Designing a Helical Minibinder Against a DUF5615 Domain Protein from Solibacteraceae

The target of this section was a DUF5615 domain-containing protein from Solibacteraceae, and the binder was a minibinder of 69 residues. The site poses a mixed chemical problem. Greasy helix surfaces must be covered by greasy side chains, yet they are ringed by charged residues of both signs, which reward a partner of opposite charge and penalize a careless one. The structures and the binding effects described here were both computed, and none has been tested at the bench.

Target sequence: MRRVLIDECINPRLAALLRLSMPDFSVETVRELGWTGEKDHVLVYRIRGRFEVFLTIDKGFEFEHDIENLPFGIVVLKTLNNQMSSYERLLADLVQQIECVCPGLVVHVTDPKC

Starting binder sequence: SSFAEEIARLAIEIRQQLLDDLRRLPGDGDGDEDSEEGIRSFINRVAPFALARFLASELRKRARARASQ

Predicted starting complex, target first:
Amino acid sequence: MRRVLIDECINPRLAALLRLSMPDFSVETVRELGWTGEKDHVLVYRIRGRFEVFLTIDKGFEFEHDIENLPFGIVVLKTLNNQMSSYERLLADLVQQIECVCPGLVVHVTDPKC
Amino acid sequence: SSFAEEIARLAIEIRQQLLDDLRRLPGDGDGDEDSEEGIRSFINRVAPFALARFLASELRKRARARASQ
Repeated sequence: MRRVLIDECINPRLAALLRLSMPDFSVETVRELGWTGEKDHVLVYRIRGRFEVFLTIDKGFEFEHDIENLPFGIVVLKTLNNQMSSYERLLADLVQQIECVCPGLVVHVTDPKC
Repeated sequence: SSFAEEIARLAIEIRQQLLDDLRRLPGDGDGDEDSEEGIRSFINRVAPFALARFLASELRKRARARASQ
């Protein structure tokens, strides 16, 4: 079972929707794990070996020097805002990228309204 | 038939689970997504997608279970 971690800045309602839309995946959030406010290097350390995919809105995450050597994939979500209507437009693409991203890669899911 | 009834129950359960989650979880938006009308409208638009994916997963699980007997 592939495990997805959702970053703390993402609307927690998206996690609920993704759980139902990806029932073969385990979906957890930084907020639910109590990891809110952790620095990026601590977060990377905790993700290793526990999650295969990290979903974030933080474009800065992909500028870490060793991203290509990470044992998990990163999906960067770029929406107009943090409202569920913005996520609705991207839902099919987001699910596809989460399912397909490979370790060491960063993929972007971008709202055409951005 | 009983399969059609199972799908109908699943559709109701998925919609109810989304409704319960959206009521419980904080909205990061400002208004329409926090109203009952807004929440139900959103569920109506996304529930078919979620149902289709959940059903596909259930059908795969049932097919694997039969093949292993």

On the target, L17, L20, L91, A92 and V95 form the greasy part of the site. R13 and R31 supply positive charge, while D24, E88 and E99 supply negative charge. The binder met this surface with two helices and the loop between them. In the starting model, F42, V46 and F49 of its second helix covered much of the greasy area, R45, R53 and R60 paired with the target's acids, and loop residues D28 and D34 paired with its arginines. Each step below changed one or two binder residues of the current lead.

1. The first step combined the mutations D30S and F49V. In the loop, D30 made only slight contact with the target's Q83, whereas F49, on the second helix, lay against S21, L91, A92 and V95. Under D30S and F49V, binding to the target was predicted to be much worse, and the starting design remained the lead. S30 had no steady contact, and V49 kept only a light touch on L91. Valine is smaller than phenylalanine and probably left the greasy surface poorly covered, although the share due to D30S cannot be separated.

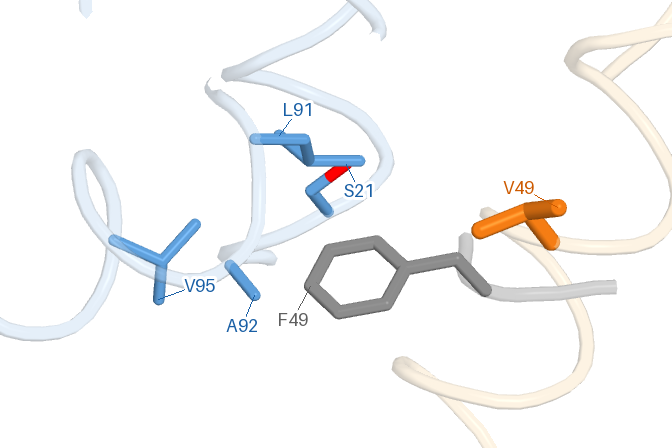
Close-up of F49V, with the old side chain in gray, the new one in orange and the target's S21, L91, A92 and V95 in blue. Each close-up shows one of several predicted models, with close polar atoms joined by dashes; the description keeps to bonds found in a majority of the models.

2. The second step paired E33R with D34E, both in the loop. The side chain of E33 hydrogen-bonded to the backbone of the target's M84 and S85 and also rested against M84, while D34 formed a salt bridge with R13. This double mutant was predicted to bind the target far more loosely, so the lead was unchanged. E34 kept the salt bridge and added contact with M84, but R33 held nothing steadily. A likely reason is charge, since E33R placed a positive side chain in a loop that lies close to the target's positive R13.

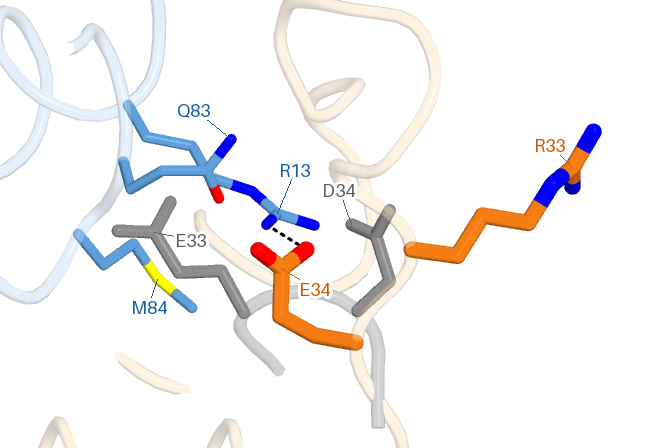
Close-up of E33R and D34E near the target's R13, Q83 and M84, with the old binder laid onto the new pose.

3. The third step was D28P alone. D28, in the loop, touched the target's N11 and N82 and formed a salt bridge with R31. The binder with D28P was predicted to match the current lead, which was therefore kept. P28 lost the charge pairing but lay against N82 and Q83, and this new contact may have offset the loss.

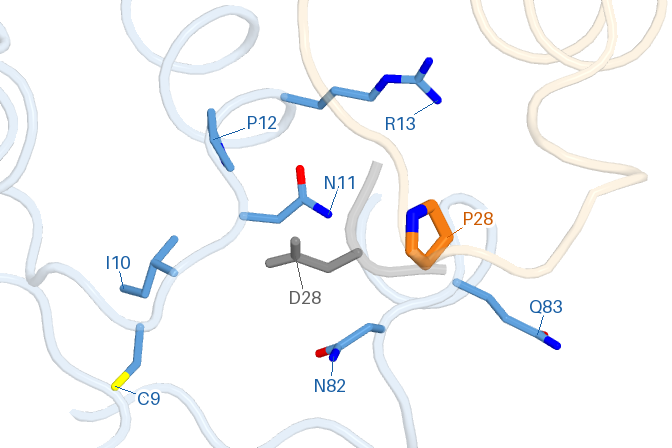
Close-up of D28P, with the target's C9, I10, N11, P12, R13, N82 and Q83.

4. The fourth step joined F42I and F49M, both on the second helix. F42 covered the target's L17, M84 and E88, and F49 covered S21, L91, A92 and V95. The double substitution was predicted to reduce affinity for the target, and the lead stood. I42 reached only M84, M49 touched L91 lightly, and the binder's R45 lost its packing against E88. Both replacements lack an aromatic ring and probably covered the site less fully. The two effects cannot be told apart.

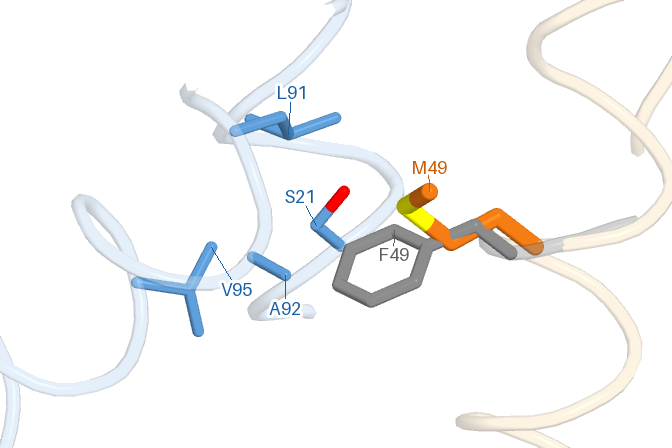
Close-up of F49M, with the target's S21, L91, A92 and V95.

5. The fifth step combined L18N with D28G. L18, on the first helix, sat against the target's L17 and L20, and D28 still held R31, N11 and N82. The L18N and D28G variant was predicted to be a much weaker binder than the current lead, and it was set aside. The model gave no reliable placement for either new residue, so their contacts cannot be read. Polar asparagine would be expected to suit two leucines poorly, but the pair leaves the cause open.

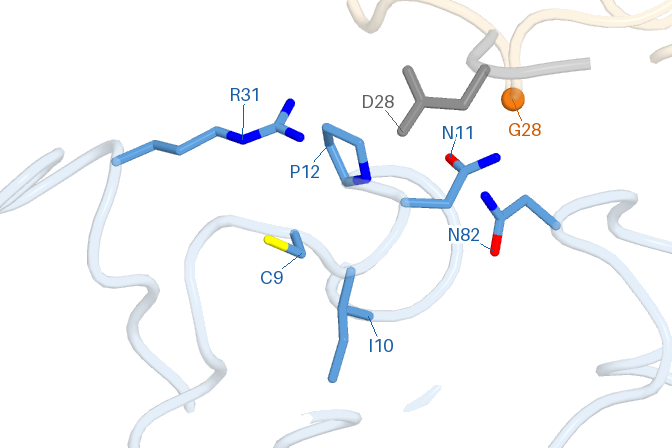
Close-up of D28G, with the target's C9, I10, N11, P12, R31 and N82.

6. The sixth step brought in Q17R and D28E. Q17, on the first helix, lay against the target's L20, and D28 had the contacts already described. Under Q17R and D28E, binding to the target was predicted to be better, and this double mutant became the current lead. R17 still covered L20. E28 kept the salt bridge with R31, touched N11 and P12, and hydrogen-bonded to N82, while the binder's K61 gained a salt bridge with D24. Glutamate retains the negative charge that suits R31, which may have helped, though neither mutation was tested alone.

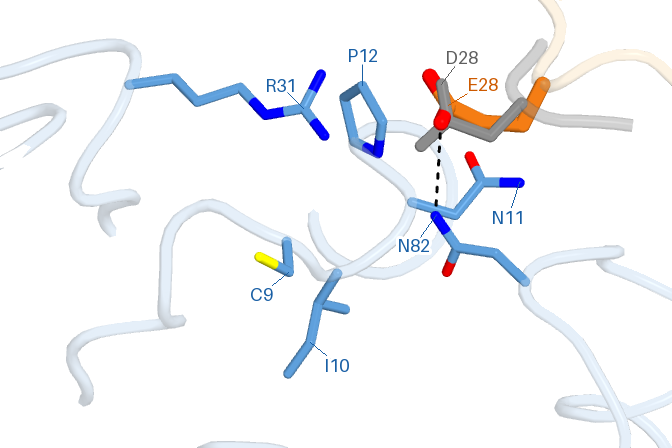
Close-up of D28E, with the target's C9, I10, N11, P12, R31 and N82.

7. The seventh step carried G29R and S57P. G29, in the loop, made slight contact with the target's Q83. S57, on the second helix, sat against P23 and hydrogen-bonded to D24. This pair was predicted to bind the target far more loosely than the current lead, which was retained. Neither new side chain could be placed with confidence. Proline fits poorly within a helix, so S57P is a plausible culprit, but G29R may have contributed.

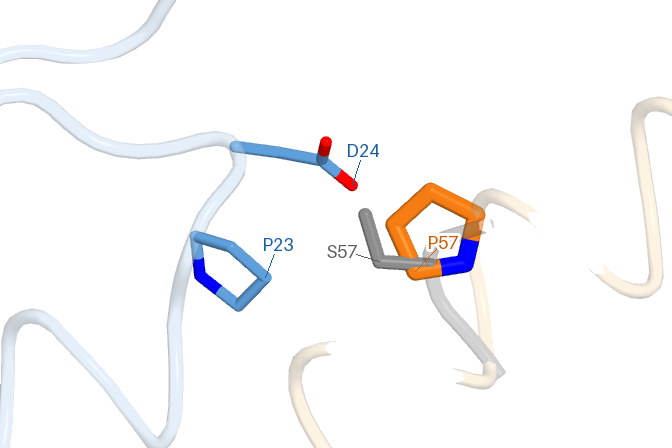
Close-up of S57P near the target's P23 and D24, with the variant laid onto the earlier design's pose.

8. The eighth step was the single mutation F49E, at the residue covering the target's S21, L91, A92 and V95. The binder with F49E was predicted to underperform the current lead by a wide margin, and the lead did not change. No dependable position was found for E49. The likely reason is that a negative charge is badly suited to a largely greasy surface. Here the predicted loss belongs to position 49 alone.

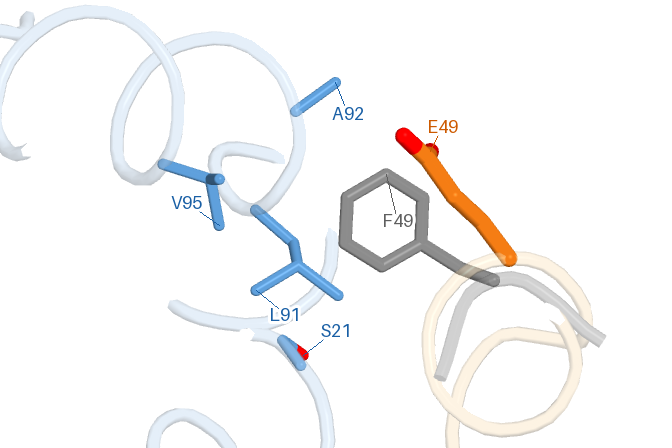
Close-up of F49E, with the target's S21, L91, A92 and V95.

9. The ninth step combined L25Y and E33A in the loop. L25 touched the target's P12 and R13 and bonded to R13 through its backbone. E33 had a backbone hydrogen bond to R13, side-chain hydrogen bonds to the backbone of M84 and S85, and contact with Q83 and M84. The substitutions were predicted to reduce affinity for the target greatly, and the lead was kept. Y25 in fact retained its old contacts and added hydrogen bonds to the target's R19 and E32. A33 only brushed R13, while the binder's D32 gained hydrogen bonds to N11 and the backbone of M84. These contacts do not explain so large a loss.

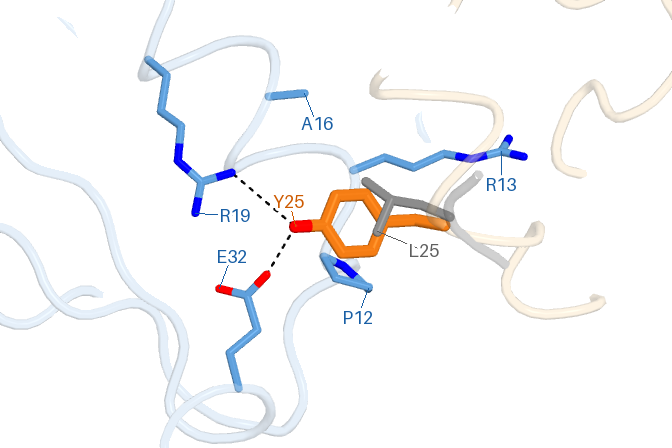
Close-up of L25Y, with the target's P12, R13, A16, R19 and E32.

10. The tenth step paired L22W with S57H. L22, on the first helix, lay against the target's R13 and made a backbone hydrogen bond to it, while S57 touched P23 and hydrogen-bonded to D24. The L22W and S57H variant was predicted to be no different from the current lead in binding, so the lead stayed. W22 kept both contacts and reached M84. H57 kept its hold on P23 and D24, but the binder's K61 lost its salt bridge with D24. These small gains and losses may have cancelled.

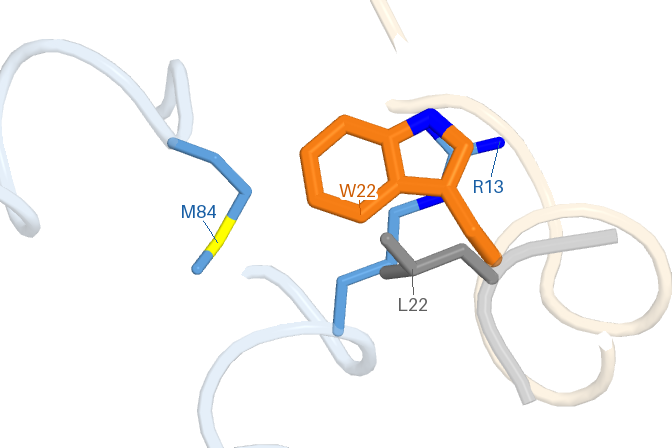
Close-up of L22W, with the target's R13 and M84.

11. The eleventh step was E33N alone, replacing the glutamate that held the target's M84 and S85 and bonded to R13 through its backbone. Under E33N, binding to the target was predicted to be better, and the mutation was carried into a new lead. N33 itself made only light contact with R13. The binder's D32 instead hydrogen-bonded to N11 and to the backbone of M84, and V46 lost contact with L91. The same rearrangement accompanied L25Y with E33A, so the contacts alone do not account for the gain.

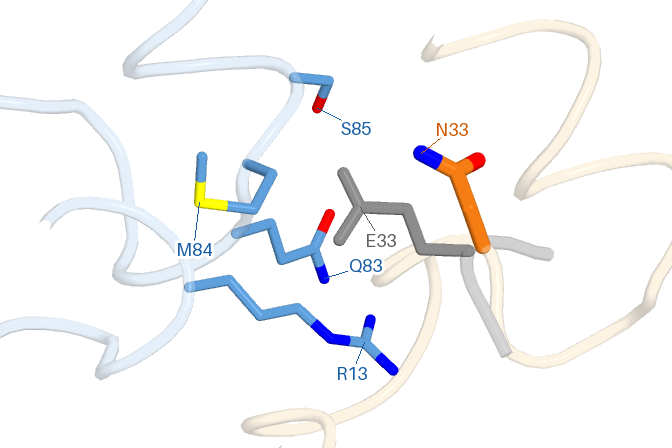
Close-up of E33N, with the target's R13, Q83, M84 and S85.

12. The twelfth step joined L22Q and R53Q. L22 had its two contacts with the target's R13. R53, on the second helix, lay against S21, hydrogen-bonded to its backbone and formed a salt bridge with E99. This double mutant was predicted to bind the target far more loosely, and the lead held. Q22 preserved both contacts with R13, but Q53 merely rested against S21. Uncharged glutamine cannot form a salt bridge with E99, which is the likelier source of the loss, though L22Q cannot be cleared.

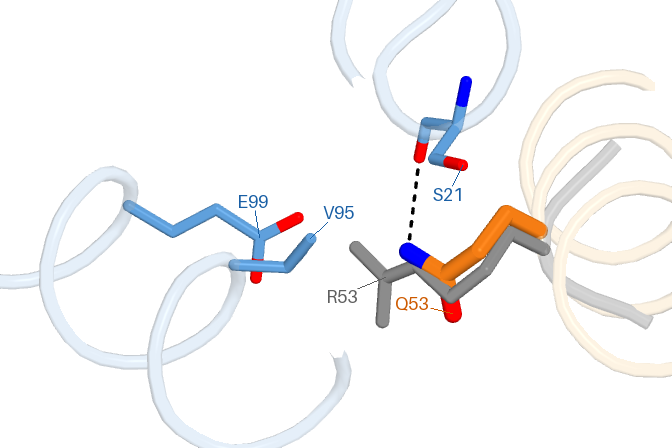
Close-up of R53Q, with the target's S21, V95 and E99.

13. The thirteenth step combined L22N and D32E. L22 was as before, and D32, in the loop, touched the target's Q83 and hydrogen-bonded to N11 and to the backbone of M84. The binder with L22N and D32E was predicted to fall far short of the current lead, which was retained. Neither new residue had a trustworthy placement, so the contacts give no explanation. D32E preserves the charge, and a change of charge therefore cannot be the cause.

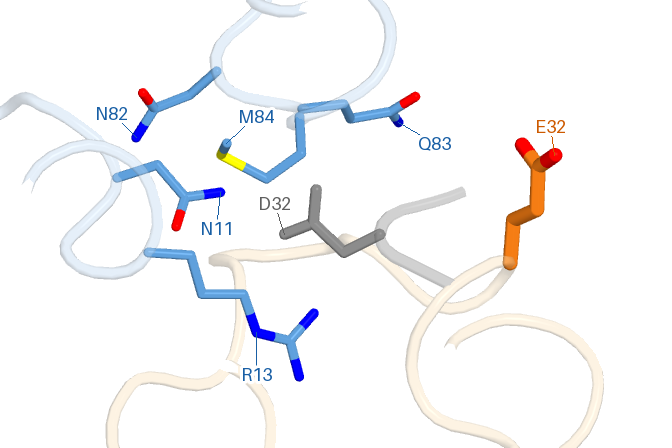
Close-up of D32E near the target's N11, R13, N82, Q83 and M84, with the variant laid onto the earlier design's pose.

14. The fourteenth step paired I14V with N33E, the latter restoring the original glutamate. I14, on the first helix, only grazed the target's L20, and N33 only grazed R13. The substitutions were predicted to reduce affinity for the target, and the lead was unchanged. V14 behaved like I14. E33 recovered its bonds to R13, M84 and S85, but the binder's D32 lost its own to N11 and M84. More contact at position 33 evidently did not ensure a better prediction, and the loss of D32's hold may be part of the reason.

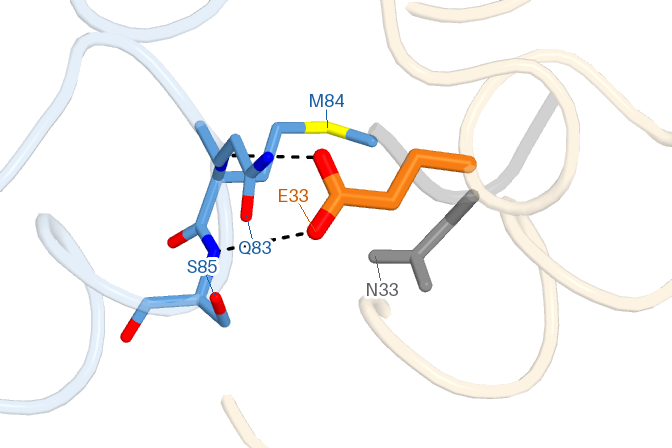
Close-up of N33E, with the target's Q83, M84 and S85.

15. The fifteenth step brought F49L and A50S together on the second helix. F49 covered the target's S21, L91, A92 and V95, and A50 lightly met L20 and S21. The F49L and A50S variant was predicted to be a much weaker binder than the current lead, and it was not adopted. L49 reached only L91, while S50 lay against L20. Leucine is greasy but smaller than phenylalanine, so size as well as greasiness probably matters here, with A50S a possible contributor.

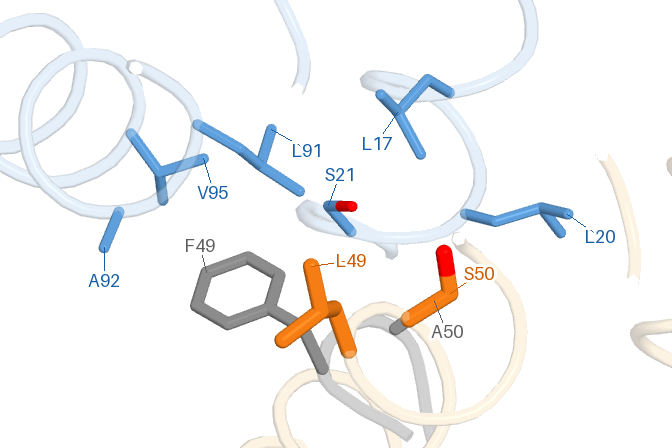
Close-up of F49L and A50S, with the target's L17, L20, S21, L91, A92 and V95.

16. The sixteenth step combined I43V and F54Q, again on the second helix. I43 had no steady contact with the target, and F54 sat against P23. Under I43V and F54Q, binding to the target was predicted to be better, and the pair entered a new lead. V43 still touched nothing steadily. Q54 kept P23 and added a side-chain hydrogen bond to the backbone of L20. In the loop, D30 took over the bonds to N11 and the M84 backbone from D32 and formed a salt bridge with R13. The polar side chain of Q54 probably helped, but I43V was not tested separately.

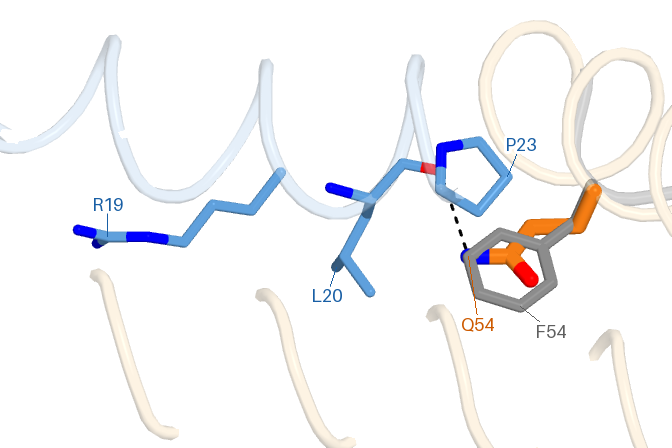
Close-up of F54Q, with the target's R19, L20 and P23.

17. The seventeenth step joined E28H and F49M. E28 formed a salt bridge with the target's R31, and F49 held its four usual neighbors. This pair was predicted to bind the target more loosely, and the lead remained. H28 lay against N82 without pairing with R31, and M49 met only L91 and A92. D34 regained a salt bridge with R13, but D30 lost all its bonds. Poorer coverage by the nonaromatic methionine is one likely reason, with E28H unresolved.

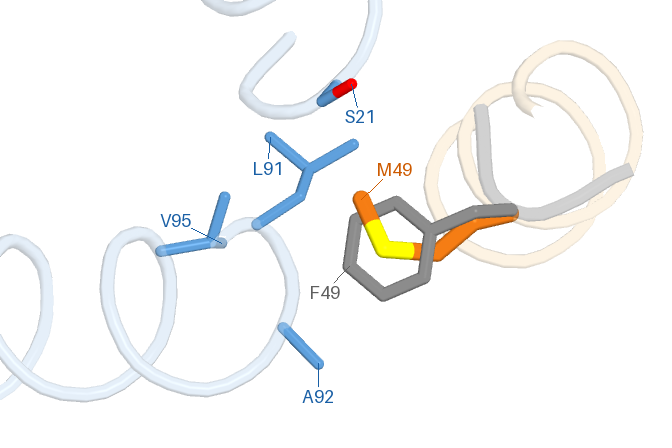
Close-up of F49M, with the target's S21, L91, A92 and V95.

18. The eighteenth step paired E28F with A50D. E28 held the target's R31, and A50 rested against L20. The binder with E28F and A50D was predicted to underperform the current lead severely, and it was rejected. Neither residue could be placed reliably. A charged aspartate is likely to sit badly beside greasy L20, but phenylalanine also gave up the charge facing R31, so the blame cannot be divided.

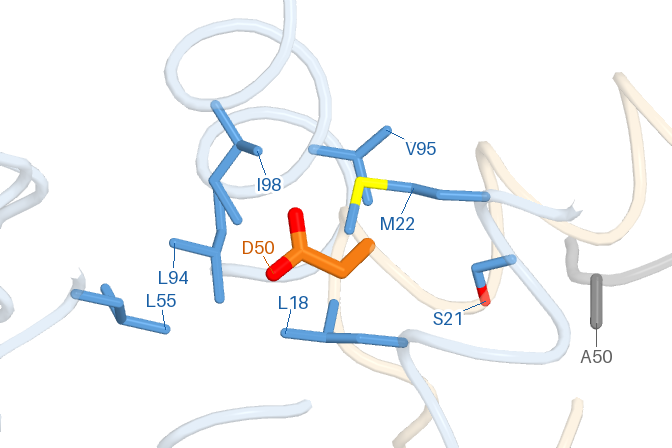
Close-up of A50D near the target's L18, S21, M22, L55, L94, V95 and I98, with the variant laid onto the earlier design's pose.

The best design overall was thus the lead from the sixteenth step, which carried Q17R, D28E, E33N, I43V and F54Q. It was predicted to bind far more strongly than the starting binder.

Final binder sequence: SSFAEEIARLAIEIRQRLLDDLRRLPGEGDGDNDSEEGIRSFVNRVAPFALARQLASELRKRARARASQ

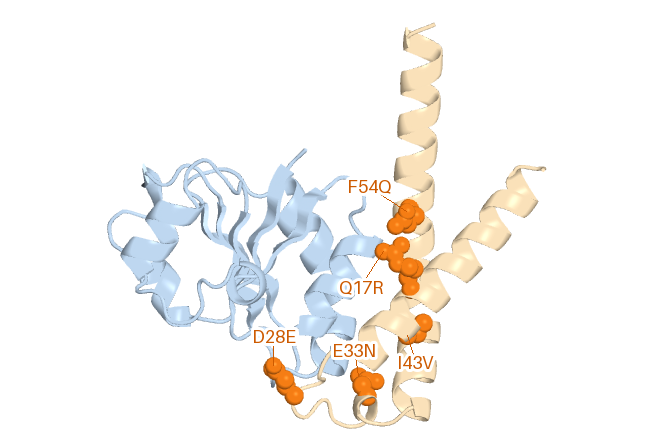
The whole final complex, with the target in pale blue, the binder in pale orange and the side chains that differ from the start shown as orange spheres.

What the predictions favor for this target is a greasy core with charges matched around it. Position 49 of the binder carries the clearest lesson. It appears to need phenylalanine against S21, L91, A92 and V95. Glutamate alone was predicted to be far worse, and valine, leucine and methionine all appeared in losing pairs. F42, V46 and L18 continue the greasy contact, and the losing pairs that altered 42 or 18 agree with keeping them, without proving it. A50 is best left small and uncharged, though its changes were never isolated.

Around this core, arginine at 53 suits E99, arginine at 45 suits E88, and positive residues at 60 and 61 suit D24. In the loop, an acid at 28 suits R31, although proline there was predicted to be neutral, so the salt bridge is helpful rather than indispensable. D30 pairs with R13 in the final model. Position 33 favors asparagine over glutamate, while arginine and alanine there came only in losing pairs. Glutamine at 54 appears to suit the edge near L20 and P23. Position 22 tolerated tryptophan beside S57H, but its polar replacements appeared only in losing pairs.

The main things to avoid are a charge at position 49, smaller side chains in its place and, more tentatively, proline at 57 within the second helix. Contact number alone is a poor guide, since some variants with more contacts at a position were predicted to bind less well.